# Mutating an antibody Fv against a DUF427 domain-containing protein

Target, a DUF427 domain-containing protein: MGNKNSRPSAKSGGASMKSASWNGATLASSDKTEVVEGNQYFPPESLKREYLEASTTTSTCPWKGQAHYYNLKVDGKVNKDAAFYYPQPKDAAKQIKDHVAFWKGVTVK

Starting antibody Fv: VH: QVQLQESGPGLVKPSQTLSLTCSFSGFSLSTNRYALGWIRQPSGKGLEWLAYIIWNDEKDYNPSLKSRLTISKDTSKNQVSLKITSVTAADTAVYFCARAKHDRFAYWGQGTLVTVSS VL: DIQMTQSTSSLSASVGDRVTITCRASQRINKVLAWYQQKPGKAVKLLIYYADILQSGVPSRFSGSGSGTDYTLTISSLQQEDFATYFCQQNSIDPPTFGQGTKLEIK

Predicted starting complex, target first:
């Protein structure tokens, strides 16, 4: 549901719906993901936050800045640090500010 | 298949400029929004990160060496280059280029040995 | 800067042996640690990231473990092609820093 005001469809060619799922739950779904370094980054408004728990883990990327992590919690199971995002990215990565990428067994289709 | 290959002069005299090139294939720097970096290993010593260049031409340098380093890219040739000015024997090392992914360097070249000798 | 220490610089072993290589960080790095294999004249190869995730295409005899400051790489049954130098790298805290390496040699 990306179109709000477009009467002729404003679809960009090539845009497709992406979804992330783990342990039977959809964690995010969007047609406005960004692809950086082969990772699908989901916009913050597409996240099912009931499945996300803040983690204290951080890491660094020389050109994106400091990454922060979420644990996933689905039906009592926990996948620690399975999602990451850049809340204060460096200039070259501003397009993925607060966007979330998934790893550690999360399926992105 | 992602491939990276370094090339360099082999031998450089002190005080001169060392020029290195990384040729890559199997990906596009701009299309996939990657960063490439240079890392060196002096003989018998650990690895030292030198510089990164990213798809949009932004750059980052090791602060202790920043005044002597220049990284650049030529996207039409799929190449990234590093220059090190005013070299000394301390710059003798194997030089690697590598492609970053989130928290790691997923692909590396074979390295090229550069010797600084008077 | 975070100092990464591999206390063993050289290790001798035989084909078929189980080998463990250690890496210690000067402060906690929350498993943001990678292991690499280096052979002369060959591209450096990523083996393990996030302390215990096996990189695609790496044989299952390689595994990683650890948390906090102490991390290990294990080769469960050493093969001829595994004689190489192994080093760790943290990227939890900028700048990225590397261990000095552990050379695995034939006994």
């Amino acid at each position: 549901m990306g179109n709000k005001n477009s009467r002729p469809s404003a679809k960009s060619g090539g845009a497709s719906m992406k979804s992330a799922s783990w342990n039977g739950a959809t964690l995010a779904s969007s047609d406005k993901t960004e692809v950086v370094e082969g990772n699908q980054y989901f916009p913050p408004e597409s996240l099912k936050r009931e499945y996300l728990e803040a983690s204290t883990t951080t890491s660094t990327c020389p050109w994106k800045g400091q990454a922060h992590y979420y644990n996933l919690k689905v039906d009592g199971k926990v996948n620690k640090d399975a999602a990451f995002y850049y809340p204060q990215p460096k200039d070259a990565a501003k397009q993925i500010k607060d966007h979330v990428a998934f790893w550690k067994g999360v399926t992105v289709k | 298949q992602v491939q990276l290959q370094e090339s360099g002069p082999g031998l450089v005299k002190p005080s001169q400029t060392l020029s290195l090139t990384c040729s890559f294939s199997g990906f596009s720097l701009s299309t996939n929004r990657y960063a490439l970096g240079w890392i060196r290993q002096p003989s018998g010593k650990g690895l030292e990160w030198l510089a990164y260049i990213i798809w949009n031409d932004e750059k980052d340098y090791n602060p202790s060496l920043k005044s002597r380093l220049t990284i650049s890219k030529d996207t039409s040739k799929n190449q990234v280059s590093l220059k090190i000015t005013s070299v000394t024997a301390a710059d003798t090392a194997v030089y690697f280029c590598a492609r970053a992914k989130h928290d790691r360097f997923a692909y590396w070249g074979q390295g090229t040995l550069v010797t600084v000798s008077s | 800067d975070i100092q990464m220490t591999q206390s063993t610089s050289s290790l001798s072993a035989s084909v078929g042996d189980r080998v463990t290589i250690t890496c210690r960080a000067s402060q906690r790095i929350n498993k943001v640690l990678a292991w690499y294999q280096q052979k002369p004249g060959k591209a450096v190869k990523l083996l393990i990231y996030y302390a215990d995730i096996l990189q695609s295409g790496v044989p299952s005899r390689f595994s990683g473990s650890g948390s906090g400051t102490d991390y290990t790489l294990t080769i469960s049954s050493l093969q001829q092609e595994d004689f190489a130098t192994y080093f760790c790298q943290q990227n939890s805290i900028d700048p990225p820093t590397f261990g000095q390496g552990t050379k695995l040699e034939i006994k």

Every structure described here, and every gain, loss or lack of effect, was estimated by computation rather than measured.

## 1. L:Ile93

Aspartate in place of L:Ile93 was predicted to be harmless. (H: and L: mark the antibody chains, target residues have no prefix, and each chain is numbered sequentially.) Both side chains only grazed Thr60 from CDR-L3, which probably left the new charge little to affect. The starting design remained the parent sequence, which changed only when a variant ranked higher.

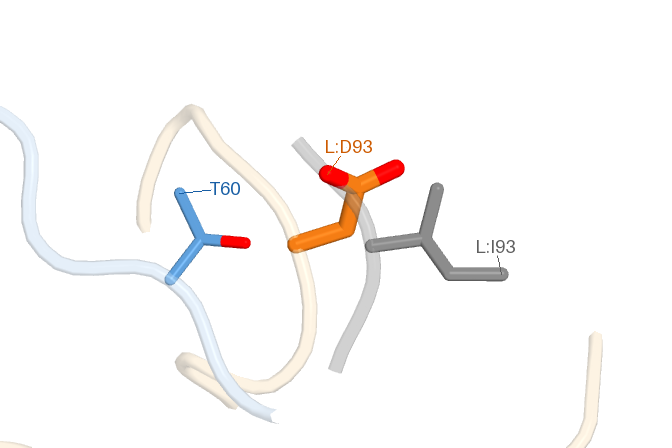
Aspartate (orange) in place of L:Ile93 (gray), with target Thr60 (blue). These views use one predicted model apiece and draw its polar contacts as dashes; some don't hold up in repeat predictions, and the text doesn't count them.

## 2. H:Ala100

Glycine in place of H:Ala100, in CDR-H3, ranked level with the parent sequence. Alanine had only brushed Glu37 and glycine did the same, so the methyl group appeared to contribute little.

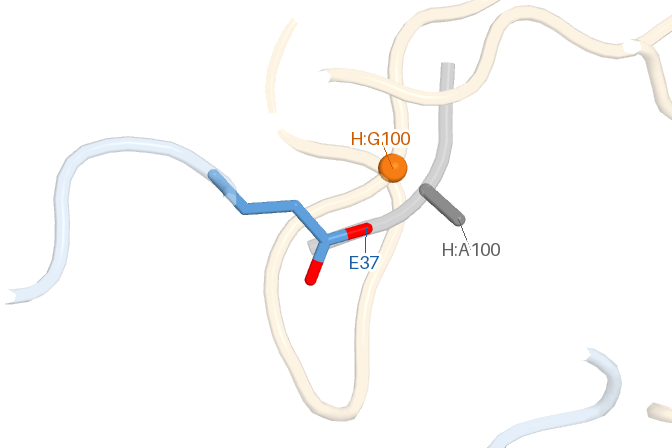
Glycine in place of H:Ala100, with target Glu37.

## 3. H:Asp60

With glutamate in place of H:Asp60, in CDR-H2, the variant ranked far higher and became the parent sequence. Aspartate had scarcely reached Pro62 and Lys90. Glutamate lay against Pro62 and Trp63 and formed a salt bridge with Lys90, so the extra methylene probably supplied both reach and nonpolar surface.

Nearby, H:Trp49 met Pro62 and H:Tyr52 met Trp63, while the L:Ile93 backbone gained a hydrogen bond to Thr60. H:Ile54 drew away from Ala92, and H:Trp55 from Trp63.

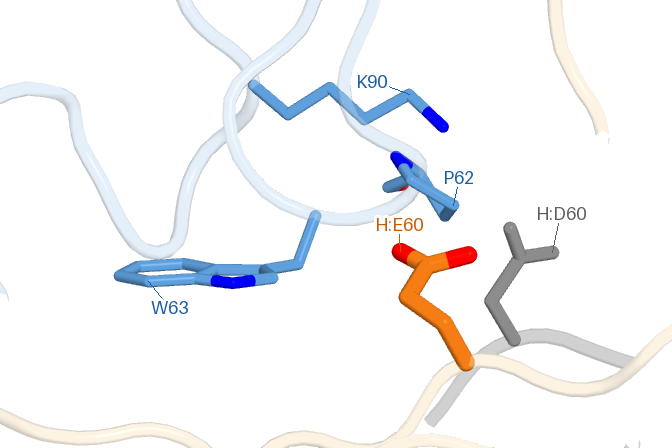
Glutamate in place of H:Asp60, with target Pro62, Trp63 and Lys90.

## 4. H:Asn32 and L:Asp94

Tyrosine in place of H:Asn32, together with leucine in place of L:Asp94, ranked lower. In CDR-H1, tyrosine kept the contact with Val35 and the backbone hydrogen bonds to Glu37 and Gly38, and also leaned on Gly38. In CDR-L3, leucine rested against Thr60 and Pro62 but lacked aspartate's hydrogen bonds to Thr60. That polar loss was a plausible cause, although neither mutation was tried alone.

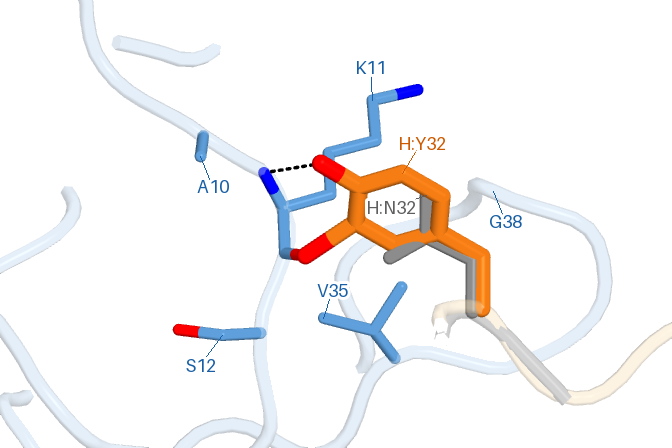
Tyrosine in place of H:Asn32, with target residues including Val35 and Gly38.

## 5. H:Ala100

Proline in place of H:Ala100 was predicted to be helpful and was carried forward. Like alanine it merely skimmed Glu37, now with a light touch on Trp63. H:Trp55 regained Trp63, while L:Ile93 lost its bond to Thr60. These contacts hardly explained the gain; proline may have restrained CDR-H3 in a suitable shape, as alanine and glycine could not.

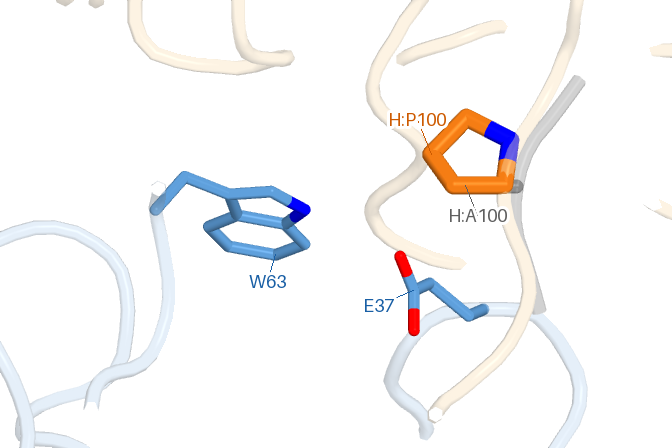
Proline in place of H:Ala100, with target Glu37 and Trp63.

## 6. H:His102

Tryptophan in place of H:His102 ranked far lower. This CDR-H3 histidine had nestled among Phe84, Tyr86 and Trp103, hydrogen bonding to Tyr69 and Tyr86 and, through its backbone, to Glu37. Tryptophan retained Tyr69, Phe84 and Trp103 but lost the interactions with Tyr86 and Glu37. The indole was probably too large to sit the same way in this aromatic pocket.

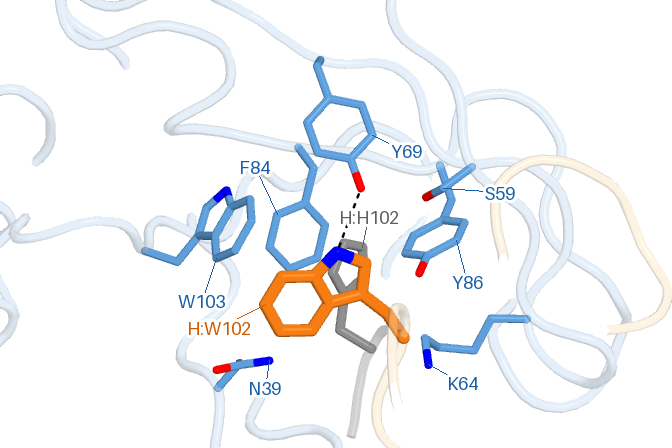
Tryptophan in place of H:His102, with target residues including Tyr69, Phe84, Tyr86 and Trp103.

## 7. H:Tyr52

Asparagine in place of H:Tyr52, in CDR-H2, was predicted to be harmful. Tyrosine had pressed against Pro62 and Trp63, whereas asparagine hardly reached either. Proline and tryptophan rings both pair well with an aromatic face, and a short polar amide was presumably a poor substitute.

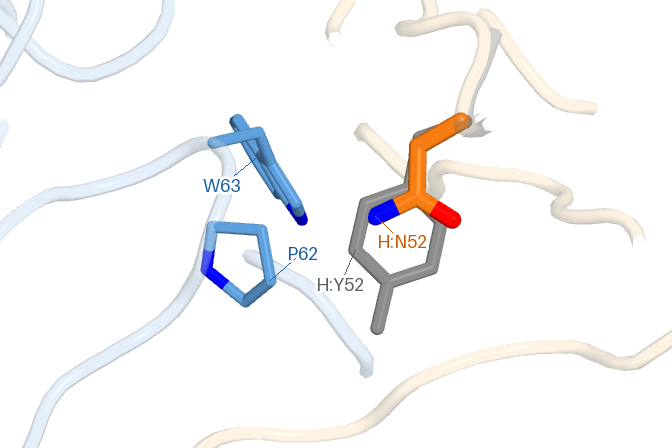
Asparagine in place of H:Tyr52, with target Pro62 and Trp63.

## 8. H:Trp55

The ranking held steady with asparagine in place of H:Trp55. The CDR-H2 tryptophan had rested on Trp63, while asparagine found no lasting partner, and neighboring H:Asn56 lost Ala92. The ring's contact had already come and gone in earlier variants, consistent with a peripheral role.

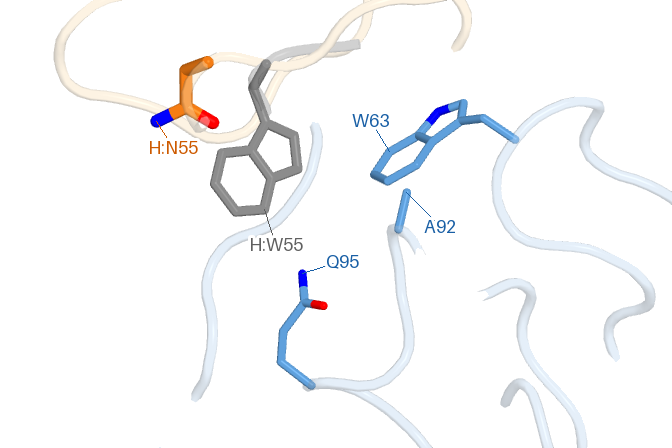
Asparagine in place of H:Trp55, with target Trp63, Ala92 and Gln95.

## 9. H:Tyr34

Asparagine in place of H:Tyr34, in CDR-H1, was predicted to be harmless. Tyrosine had lain along Glu37, which asparagine only brushed. Some packing around Pro62 and Trp63 also disappeared, and the contacts did not explain why these losses were tolerated.

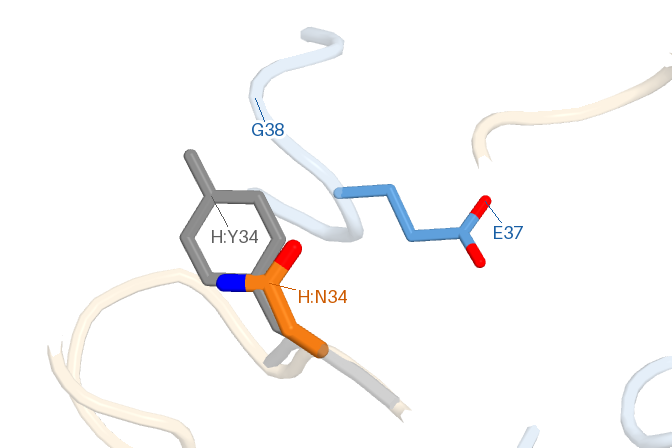
Asparagine in place of H:Tyr34, with target Glu37 and Gly38.

## 10. H:Arg33 and H:His102

A variant with glutamate in place of H:Arg33 and glutamine in place of H:His102 ranked about the same as the parent sequence. In CDR-H1, arginine's salt bridge to Glu34 and contacts with Val35, Val36 and Gln95 vanished; glutamate bonded to the Glu37 backbone and touched Trp63. Of histidine's partners, glutamine kept only Phe84.

The antibody also shifted on the target, bringing H:Trp55 to Ala92 and H:Pro100 to Pro62. The new pose may have offset the losses, so neither mutation could be assumed harmless alone.

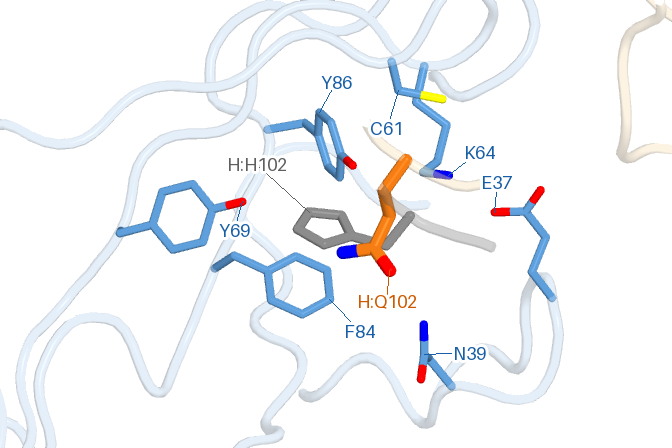
Glutamine in place of H:His102, with target residues including Glu37, Tyr69, Phe84 and Tyr86.

## 11. L:Asn91

Glycine in place of L:Asn91 left the ranking essentially unchanged. Some hydrogen bonding from this CDR-L3 position to Thr60 was lost, but the link between the two backbones survived. That link needs no side chain, which may explain the tolerance.

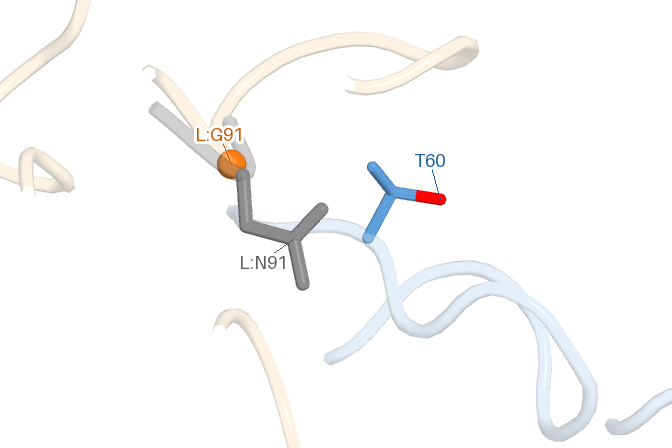
Glycine in place of L:Asn91, with target Thr60.

## 12. L:Ser92

Threonine in place of L:Ser92, also in CDR-L3, ranked neither higher nor lower. Serine had hydrogen bonded to Thr60 through its backbone, while threonine sat loosely beside Thr58, Ser59 and Thr60. The bonds from L:Asn91 and L:Asp94 perhaps sufficed to hold the loop.

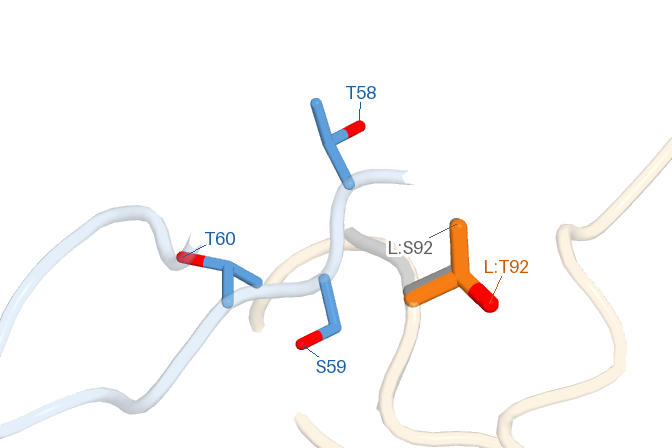
Threonine in place of L:Ser92, with target Thr58, Ser59 and Thr60.

## 13. L:Tyr49 and L:Tyr50

Combining phenylalanine in place of L:Tyr49 with arginine in place of L:Tyr50 was predicted to be very harmful. The framework phenylalanine still lay against Trp103. In CDR-L2, tyrosine had hydrogen bonded to Asp81 and covered Asp81, Trp103 and Lys104; arginine formed a salt bridge with Asp81 but kept close packing only with Trp103.

Losing the ring and placing a positive charge near Lys104 may have outweighed the salt bridge. However, heavy-chain contacts changed too, and the mutations were not separated.

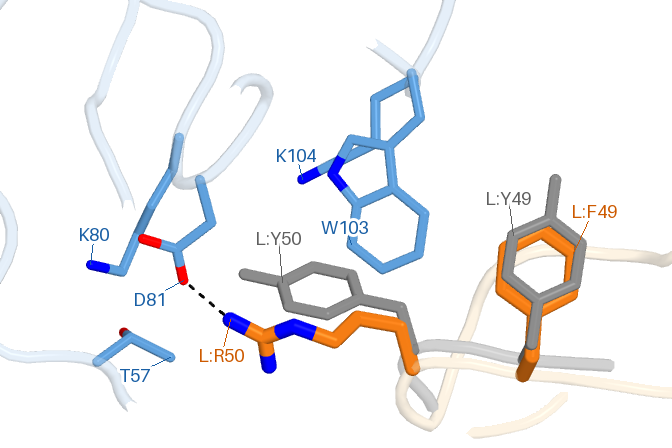
Arginine in place of L:Tyr50 and phenylalanine in place of L:Tyr49, with target residues including Asp81, Trp103 and Lys104.

## 14. H:Ile54

Lysine in place of H:Ile54, in CDR-H2, ranked alongside the parent sequence. Both residues fitted against Trp63 and Ala92, suggesting that lysine's methylene chain could stand in for the branched hydrocarbon.

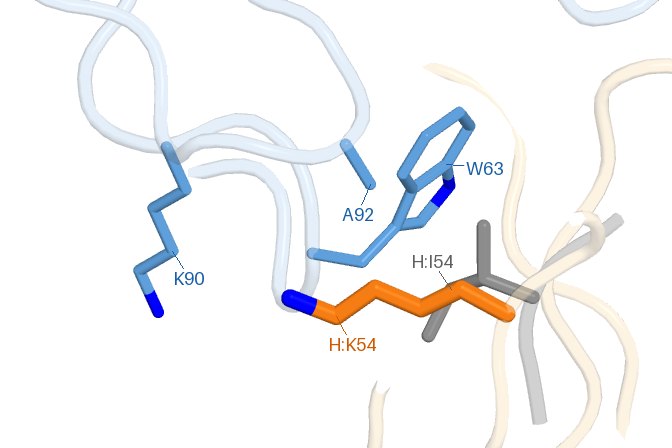
Lysine in place of H:Ile54, with target Trp63, Lys90 and Ala92.

## 15. H:Asn32

Valine in place of H:Asn32 was predicted to be harmless. Asparagine had touched Val35 and shared a backbone hydrogen bond with Glu37, while valine made no persistent contact. This tolerance hinted, without proving it, that the light-chain leucine had been the liability in variant 4.

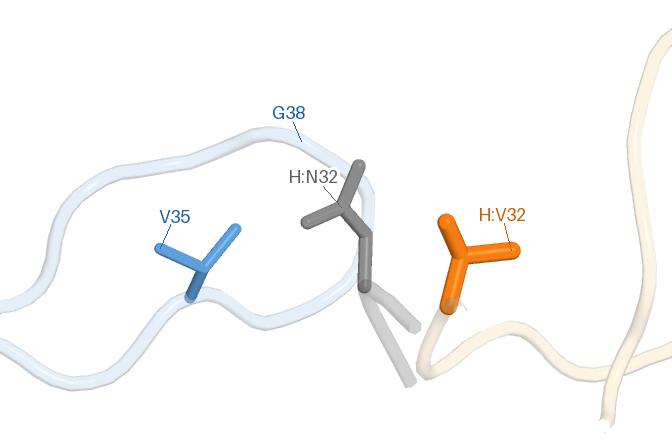
Valine in place of H:Asn32, with target Val35 and Gly38.

## 16. H:Tyr34 and H:Arg104

With lysine in place of H:Tyr34 and tryptophan in place of H:Arg104, the variant ranked far lower. Lysine only skirted Glu37 and Gly38, and the CDR-H3 tryptophan lost arginine's faint contact with Trp103. Since asparagine had been tolerated at H:34, losing tyrosine's packing against Glu37 seemed an insufficient explanation. The new charge or bulk may have disturbed the loops, but the contacts did not settle which.

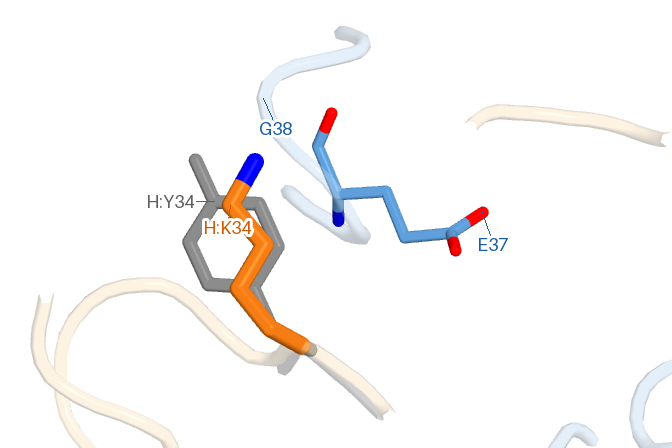
Lysine in place of H:Tyr34, with target Glu37 and Gly38.

## 17. H:Arg33 and H:Lys101

Histidine in place of H:Arg33, paired with asparagine in place of H:Lys101, ranked higher, and both were kept. Histidine gave up the Glu34 salt bridge and the Gln95 contact, but stayed against Val36 and bonded to the backbones of Val35 and Glu37. In CDR-H3, lysine had hovered near Glu37, Gly38 and Asn39, whereas asparagine hydrogen bonded to Asn39. H:Trp55 also engaged Ala92. Compact polar side chains may have suited this stretch better than long cationic ones, though neither mutation could be credited alone.

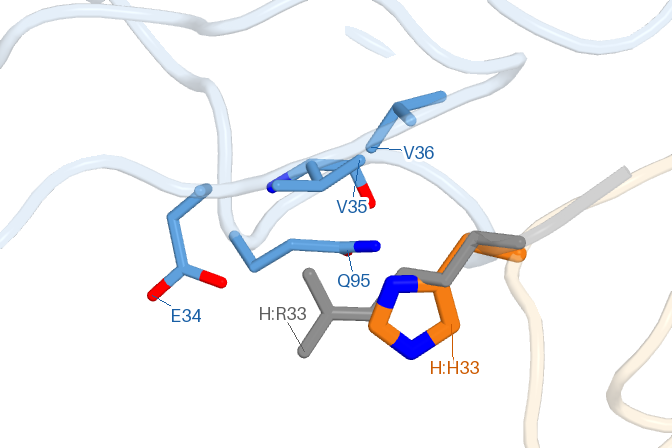
Histidine in place of H:Arg33, with target Glu34, Val35, Val36 and Gln95.

## What the target wants from a binder

The best design overall was variant 17: VH: QVQLQESGPGLVKPSQTLSLTCSFSGFSLSTNHYALGWIRQPSGKGLEWLAYIIWNDEKEYNPSLKSRLTISKDTSKNQVSLKITSVTAADTAVYFCARPNHDRFAYWGQGTLVTVSS VL: DIQMTQSTSSLSASVGDRVTITCRASQRINKVLAWYQQKPGKAVKLLIYYADILQSGVPSRFSGSGSGTDYTLTISSLQQEDFATYFCQQNSIDPPTFGQGTKLEIK

It carried H:His33, H:Glu60, H:Pro100 and H:Asn101, ranked far higher than the starting antibody, and had a confidently predicted interface.

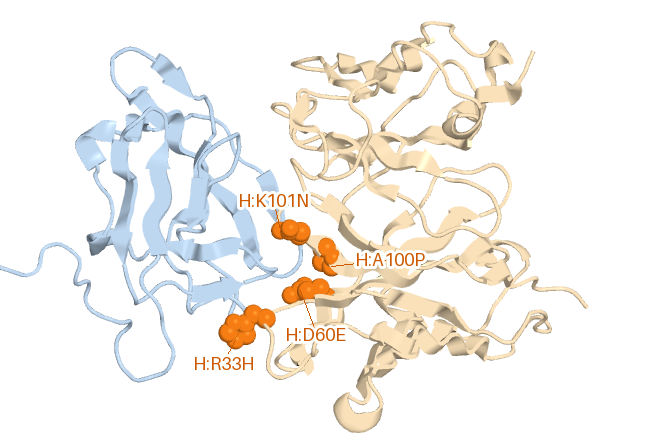
The final complex, with the target pale blue, the antibody pale orange and the mutated side chains as orange spheres.

Around target Pro62 and Trp63, the predictions favored an aromatic ring at H:52 and an acid at H:60 long enough to reach Lys90. In CDR-H3 they favored proline at H:100, and histidine over tryptophan at H:102, among Tyr69, Phe84, Tyr86 and Trp103. Along Val35 to Asn39, they preferred the compact hydrogen-bonding pair H:His33 and H:Asn101. Less certainly, because the evidence came from paired mutations, they supported keeping the tyrosines at L:49 and L:50 against Trp103, and aspartate at L:94 beside Thr60.

Single substitutions were tolerated, without gain, at H:32, H:34, H:54, H:55 and L:91 to L:93. The predictions argued against extra bulk at H:102, a small polar residue at H:52, and lysine at H:34 combined with tryptophan at H:104. A salt bridge alone was a poor guide to predicted binding: the favorable new one came with closer packing around it.